Interviewer: The target is a Toprim domain-containing protein from a Nitrososphaerota archaeon: MQVEDRKTSERKFAEFAEFLKEFVTELNRLGADGWVVLVEGARDVSAMRDVGYKGRIVSIAAAKGSESRLANSKTVVIMTDLDREGRRLAARYAKALTHRGLAVSLDQRRRLLAASRGVFRHIENLKRFSYLMADVEI

The starting binder is a nanobody, numbered sequentially along its chain: QLQLVESGGGLVQAGGSLRLSCTASGSTIIMGWFRQGPGKEREFVAVILVATGKTYYVDSVKGRFTISRDNAKNTLYLQMNSLKSEDTAVYYCAADTDLYSPLDYWGKGTRVTVSS

The two are predicted to dock like this:
Amino acid sequence: MQVEDRKTSERKFAEFAEFLKEFVTELNRLGADGWVVLVEGARDVSAMRDVGYKGRIVSIAAAKGSESRLANSKTVVIMTDLDREGRRLAARYAKALTHRGLAVSLDQRRRLLAASRGVFRHIENLKRFSYLMADVEI
Amino acid sequence: QLQLVESGGGLVQAGGSLRLSCTASGSTIIMGWFRQGPGKEREFVAVILVATGKTYYVDSVKGRFTISRDNAKNTLYLQMNSLKSEDTAVYYCAADTDLYSPLDYWGKGTRVTVSS
């Protein structure tokens, strides 16, 4: 049994938990300022809601909806999956949306990737941490 | 198969205190308490990381509830002080053997009723 390794893993988890609280708080400020979050699919939308994101969010997987839903938006946060395919997709949409005159941010995805340290690769996996984020005012 | 057995629920007046217990049948890495009030979805209350003792609480219980663990007895506690009617719920013990998975093991729950 390696108590020191387990304690190190727990400290890294605690650091990620603090990061995630601040991250969602910042995303909600952007949402209040009119930014739209773009994710790959419906499970990613659900996961973002589970961790407390309350702003606008659109999925790429809605074949007709993603482009038409973004027609009235000027500012987009791209939050595709944190793997190689998600990076390629993020670059593709950043280029396409910028050509249409939208302001695009990849910073939030970059920060999430760095903080995750390879623990997960899919946005839908954020639901695993929902219990650390739930501050439900009743 | 990890088994969790809760106890300590009951009827208590507002402002009172109650201590919940949960005994685990095997090793755990993370343990916690969740609750489900009448007509509400189940919500997070508190968790503890077993190795470091680091704790997390929902804001509505901070300063009133204390999660703790007795390693020798493999028993999780929730000390609930200054109870309010809003704390009325079925309280569930939950645990897992992995920090990053959903909490997969659940007790049957213990009812806490806070009367005014």
């Amino acid at each position: 049994m390696q108590v020191e390794d387990r304690k190190t893993s727990e400290r890294k988890f605690a650091e990620f938990a603090e990061f995630l609280k601040e991250f969602v708080t910042e995303l909600n400020r952007l949402g209040a300022d009119g930014w739209v979050v773009l994710v790959e699919g419906a499970r990613d939308v659900s996961a973002m809601r589970d961790v407390g994101y309350k702003g606008r969010i659109v999925s790429i997987a809605a074949a007709k909806g993603s482009e038409s839903r973004l027609a009235n938006s000027k500012t987009v946060v791209i939050m595709t999956d944190l793997d190689r395919e998600g990076r390629r997709l993020a670059a593709r949409y950043a280029k396409a949306l910028t050509h249409r005159g939208l302001a695009v941010s990849l910073d939030q995805r970059r920060r999430l990737l760095a903080a995750s340290r390879g623990v997960f690769r899919h946005i839908e996996n954020l639901k695993r941490f929902s219990y650390l984020m739930a501050d439900v005012e009743i | 198969q990890l088994q969790l057995v809760e106890s300590g629920g009951g009827l208590v007046q507002a402002g009172g205190s109650l201590r919940l217990s949960c005994t685990a049948s095997g090793s755990t890495i993370i343990m916690g308490w969740f609750r489900q009030g009448p007509g509400k979805e189940r919500e997070f209350v508190a968790v503890i990381l077993v190795a470091t003792g680091k704790t997390y609480y929902v804001d509505s219980v901070k300063g009133r509830f204390t999660i703790s663990r007795d390693n020798a007895k493999n028993t999780l506690y929730l000390q609930m002080n200054s109870l309010k009617s809003e704390d009325t719920a079925v309280y569930y013990c939950a645990a897992d053997t992995d920090l990053y998975s959903p909490l997969d093991y659940w007790g049957k729950g213990t009812r806490v009723t806070v009367s005014s």

All structures and binding outcomes here are computed predictions, not measurements.

The first variant combines Ile29→Asp and Tyr100→Trp. The binder's Ile29 grazes target Glu10, while Tyr100 rests on target Phe13, Val119 and Phe129. Is binding impaired?

Designer: Not at all; it's predicted to be enhanced, and this becomes the baseline. Trp100 keeps those partners and adds target Lys12, Phe16 and a backbone hydrogen bond to Arg128. Asp29 only brushes target Arg6 and Glu10. The larger ring probably fills the hydrophobic patch better, though the pair doesn't isolate either edit.

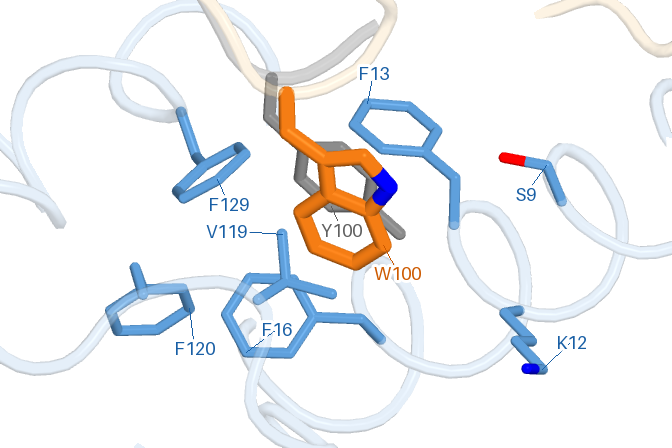
Tyr100→Trp near Phe13, Phe16, Val119 and Phe129, with the old side chain gray, the new one orange and target residues blue. Dashes in these pictures mark polar contacts in a single prediction; the description keeps to bonds found in a majority of the models.

Interviewer: With tryptophan lying across that patch, what would you anticipate from Trp100→Met?

Designer: A predicted decline, so Trp100 stays. Methionine loses target Lys12 and Phe16 while keeping the other contacts. A slim, flexible chain seems to cover this surface less well than a broad ring.

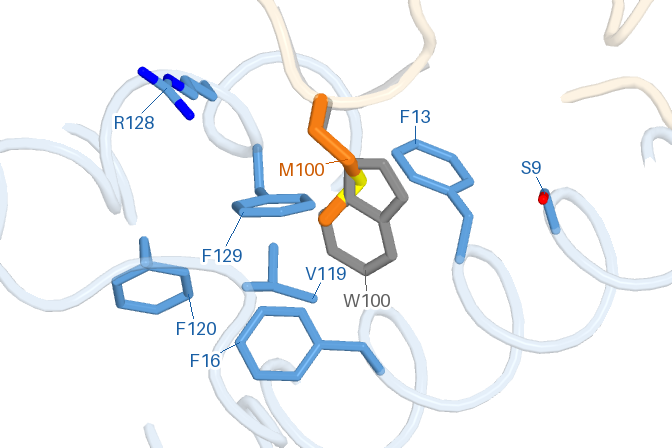
Trp100→Met beside target Phe13, Phe16, Val119 and Phe129.

Interviewer: Binder Asp29 just reaches target Arg6 and Glu10. Should I expect Asp29→Asn to boost binding?

Designer: No, expect essentially no change; the baseline keeps Asp29. Asparagine makes the same faint contacts, suggesting that the charge matters little here.

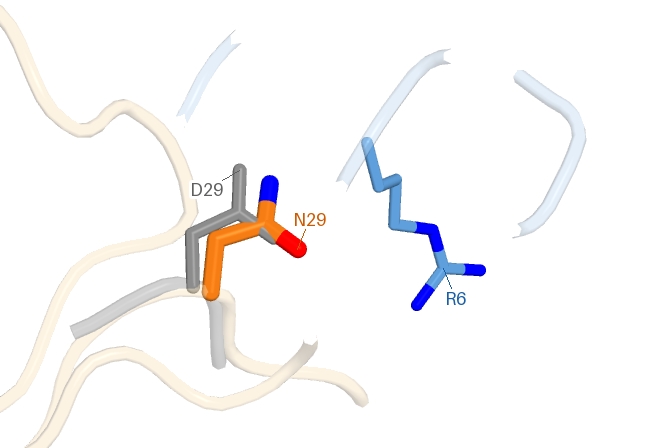
Asp29→Asn beside target Arg6.

Interviewer: Binder Val47 sits against target Tyr131, and Tyr56 against target Ala17 and Leu132. Briefly, how do Val47→Leu and Tyr56→His together change binding?

Designer: They erode predicted binding, and neither is kept. Leu47 still meets Tyr131, but His56 has no stable partner. The smaller, more polar ring may be responsible, although leucine could contribute.

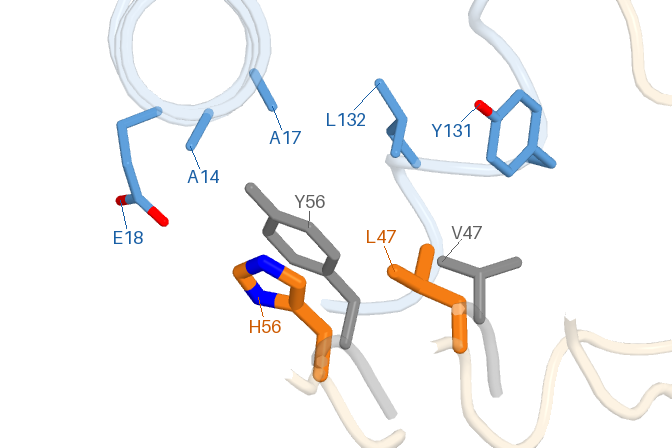
Tyr56→His and Val47→Leu near target Ala17, Tyr131 and Leu132.

Interviewer: Binder Pro102 leans on target Arg128. Is binding better after Pro102→Gly, or not?

Designer: Better in the prediction, so Gly102 joins the baseline. Glycine hardly reaches Arg128, and binder Trp100 loses its contact with target Lys12. Those changes don't explain the gain; perhaps a more flexible backbone lets the loop settle with less strain.

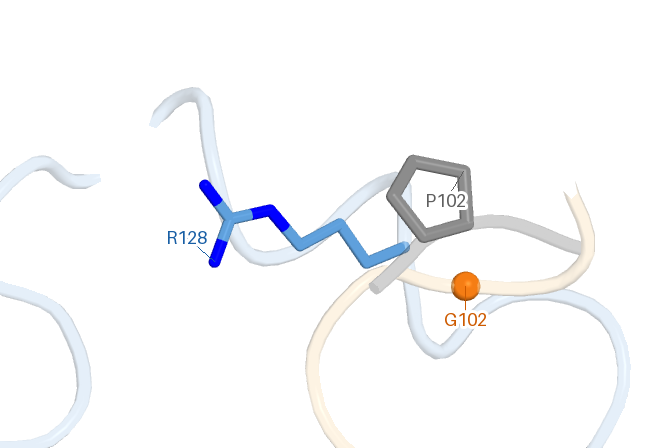
Pro102→Gly beside target Arg128.

Interviewer: Gly102→Arg replaces that glycine skimming target Arg128. Is this variant stronger or weaker than the baseline?

Designer: Weaker, as modelled, so glycine remains. The new arginine lies against Arg128, and bringing two positive charges together plausibly costs more than the contact provides.

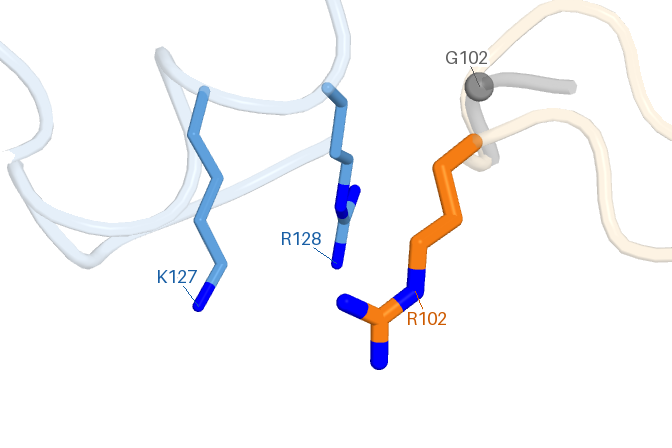
Gly102→Arg near target Lys127 and Arg128.

Interviewer: Binder Val47 contacts target Tyr131, and Leu49 contacts target Glu10 and Phe13. Is binding impaired by Val47→Ile with Leu49→His?

Designer: Yes, the predicted loss is large, and both are dropped. The binder shifts: Ile47 meets target Tyr131 and Val136, while His49 hydrogen-bonds to the backbone of target Glu137. Binder Val50 loses its backbone hydrogen bond to Glu10, and Ala51 leaves target Arg6 and Lys7. Polar histidine may suit Phe13 poorly, but its effect can't be separated from isoleucine's.

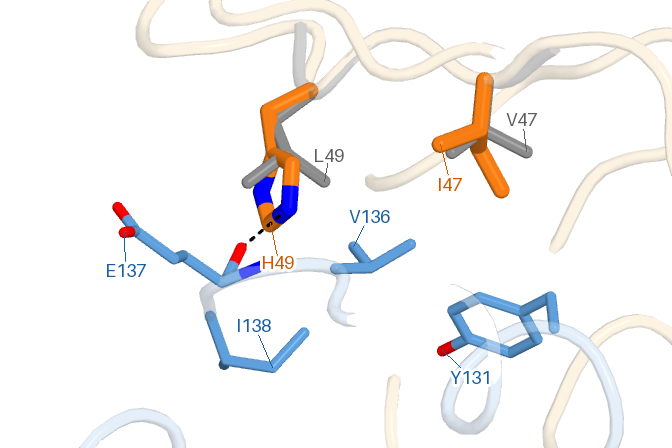
Leu49→His and Val47→Ile near target Tyr131, Val136 and Glu137, with the old binder laid onto the new pose.

Interviewer: Binder Ala51 nestles against target Arg6, Lys7 and Glu10, with a backbone hydrogen bond to the last. Leu99 covers target Ser9, Glu10 and Phe13. What would you anticipate from Ala51→Asn plus Leu99→Phe?

Designer: A steep computed decline, so the baseline stands. Asn51 adds a hydrogen bond to Glu10 but loses Lys7, and binder Val50 loses its backbone bond to Glu10. Phe99 keeps leucine's partners. Either larger side chain could disturb the close fit along this helix.

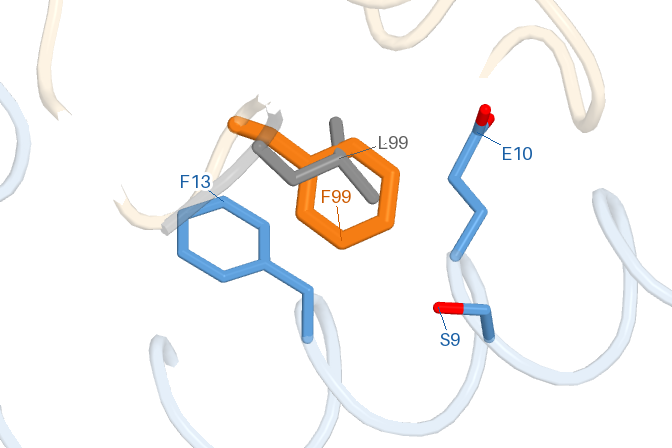
Leu99→Phe beside target Ser9, Glu10 and Phe13.

Interviewer: Binder Ser27 grazes target Arg6, and Leu103 rests on target Tyr131. Should I expect a boost from Ser27→Glu with Leu103→Tyr?

Designer: No, expect a large decline; neither carries forward. Glu27 has no lasting contact, while Tyr103 still meets Tyr131. The contacts leave the loss unexplained, though tyrosine may be awkwardly bulky there.

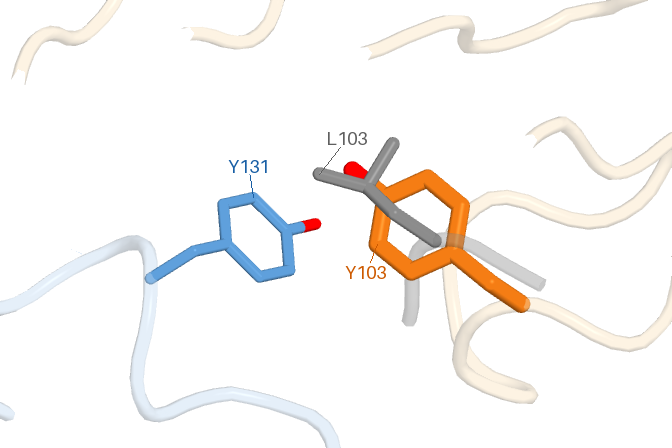
Leu103→Tyr beside target Tyr131.

Interviewer: Binder Ile30 also touches target Tyr131. What does Ile30→Tyr do?

Designer: It sharply erodes predicted binding, so Ile30 stays. Tyrosine retains the contact, which gives no clear explanation. The site may need a compact, nonpolar side chain.

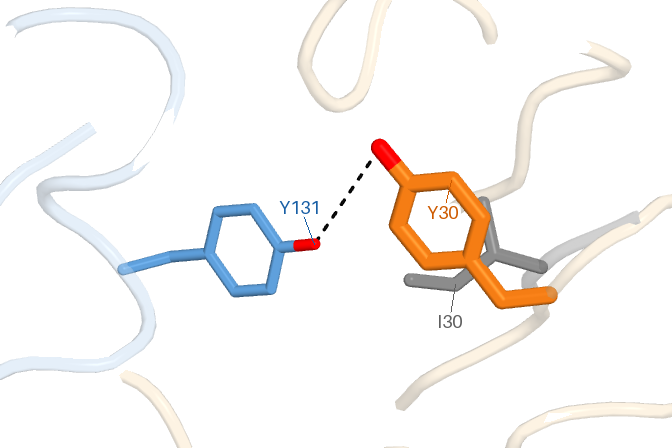
Ile30→Tyr beside target Tyr131.

Interviewer: Back at the binder serine brushing target Arg6, is binding better after Ser27→Gly?

Designer: Not better; it's predicted to be about unchanged, and Ser27 remains. Glycine loses that light contact, which appears dispensable. This points toward Leu103→Tyr in the earlier pair, without clearing glutamate at 27.

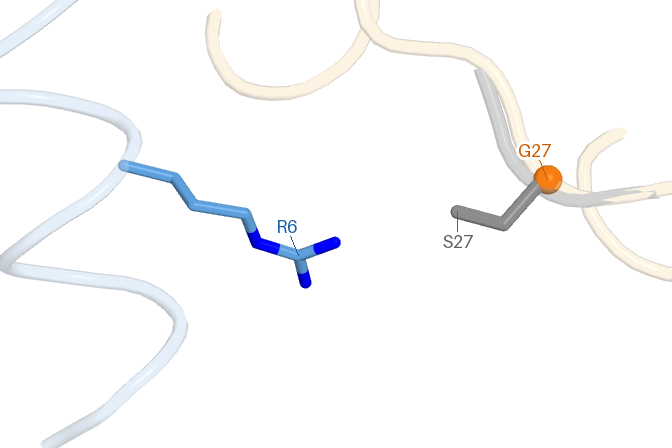
Ser27→Gly near target Arg6.

Interviewer: Leu103→Asp replaces the leucine against target Tyr131. Is that a stronger or weaker binder than the baseline?

Designer: Far weaker by prediction, so it's set aside. Asp103 makes no sustained contact with the target. Binder Lys62 gains a salt bridge to target Asp135, but that apparently can't offset the lost hydrophobic packing.

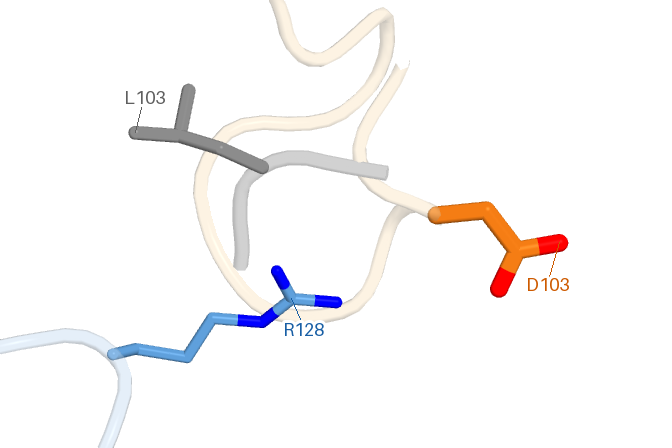
Leu103→Asp near target Arg128, with the old binder laid onto the new pose.

Interviewer: And with the opposite charge in place of that Tyr131 contact, is binding impaired by Leu103→Arg?

Designer: Yes, severely in the model, so Leu103 stays. Arg103 also loses touch with the target, although binder Asp96 gains a salt bridge to target Arg128. Together, the variants at 103 suggest that Tyr131 prefers a medium-sized, nonpolar partner here.

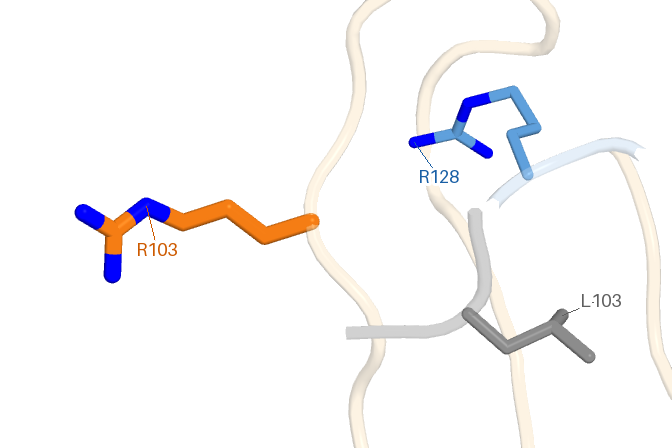
Leu103→Arg near target Arg128, with the old binder laid onto the new pose.

Interviewer: Binder Asp96 has no consistent target contact in the baseline. Should I expect Asp96→Asn to boost binding?

Designer: Yes, a boost is predicted, and Asn96 enters the baseline. It has no stable target partner either. Binder Ile30 gains target Phe13, while Trp100 loses its backbone hydrogen bond to target Arg128. The cause is unclear; removing the charge may subtly reshape the loop.

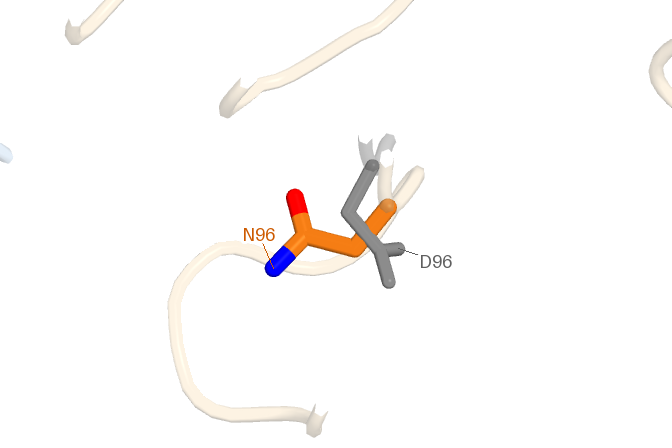
Asp96→Asn, with no target residue close enough to be drawn.

Interviewer: Binder Lys54 lies against target Ala14. How does Lys54→Met change binding?

Designer: It leaves predicted binding about as it is, so Lys54 stays. Methionine also contacts Ala14, suggesting that the long chain serves here with or without a charge.

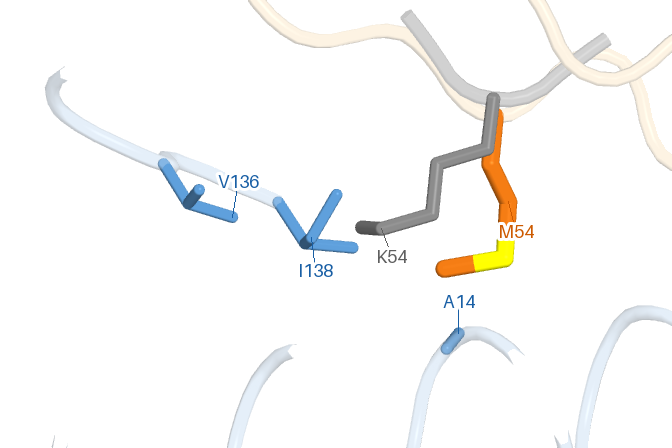
Lys54→Met near target Ala14, Val136 and Ile138.

Interviewer: Which design ranks best overall?

Designer: The one carrying Ile29→Asp, Asp96→Asn, Tyr100→Trp and Pro102→Gly, predicted to bind far better than the start: QLQLVESGGGLVQAGGSLRLSCTASGSTDIMGWFRQGPGKEREFVAVILVATGKTYYVDSVKGRFTISRDNAKNTLYLQMNSLKSEDTAVYYCAANTDLWSGLDYWGKGTRVTVSS

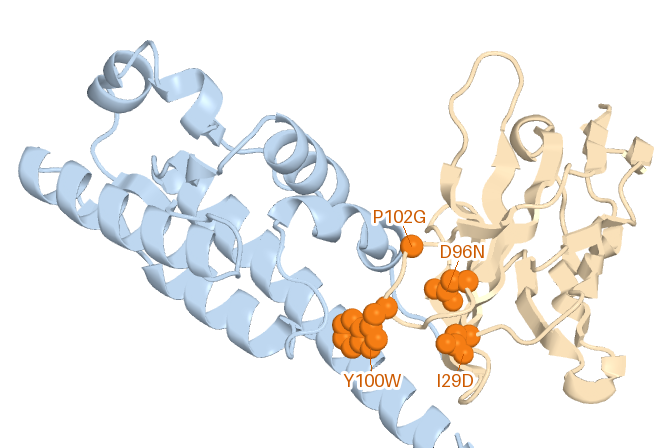
The final complex, with the target pale blue, the binder pale orange and side chains that differ from the start as orange spheres.

Interviewer: What does this target want from a binder?

Designer: The predictions favor closely fitted hydrophobic side chains around the target's Phe13 and Tyr131. The binder's broad Trp100 covers Phe13, Phe16, Val119 and Phe129. Its aliphatic Ile30, Leu49 and Leu99 also meet Phe13, while Phe44, Val47 and Leu103 meet Tyr131, and the Tyr56 ring covers target Leu132.

Binder Val50, Ala51 and Thr52 supply backbone hydrogen bonds to target Glu10. Binder Asp29 and Lys62 form salt bridges with target Arg6 and Asp135 respectively, though the charge at 29 appears optional. The predictions also favor glycine at 102 and neutral asparagine at 96.

They argue against either charge at 103, arginine at 102, tyrosine at 30 and methionine at 100. Less certainly, because the edits come in pairs, they disfavor histidine at 49 or 56 and extra bulk at 47, 51, 99 or 103.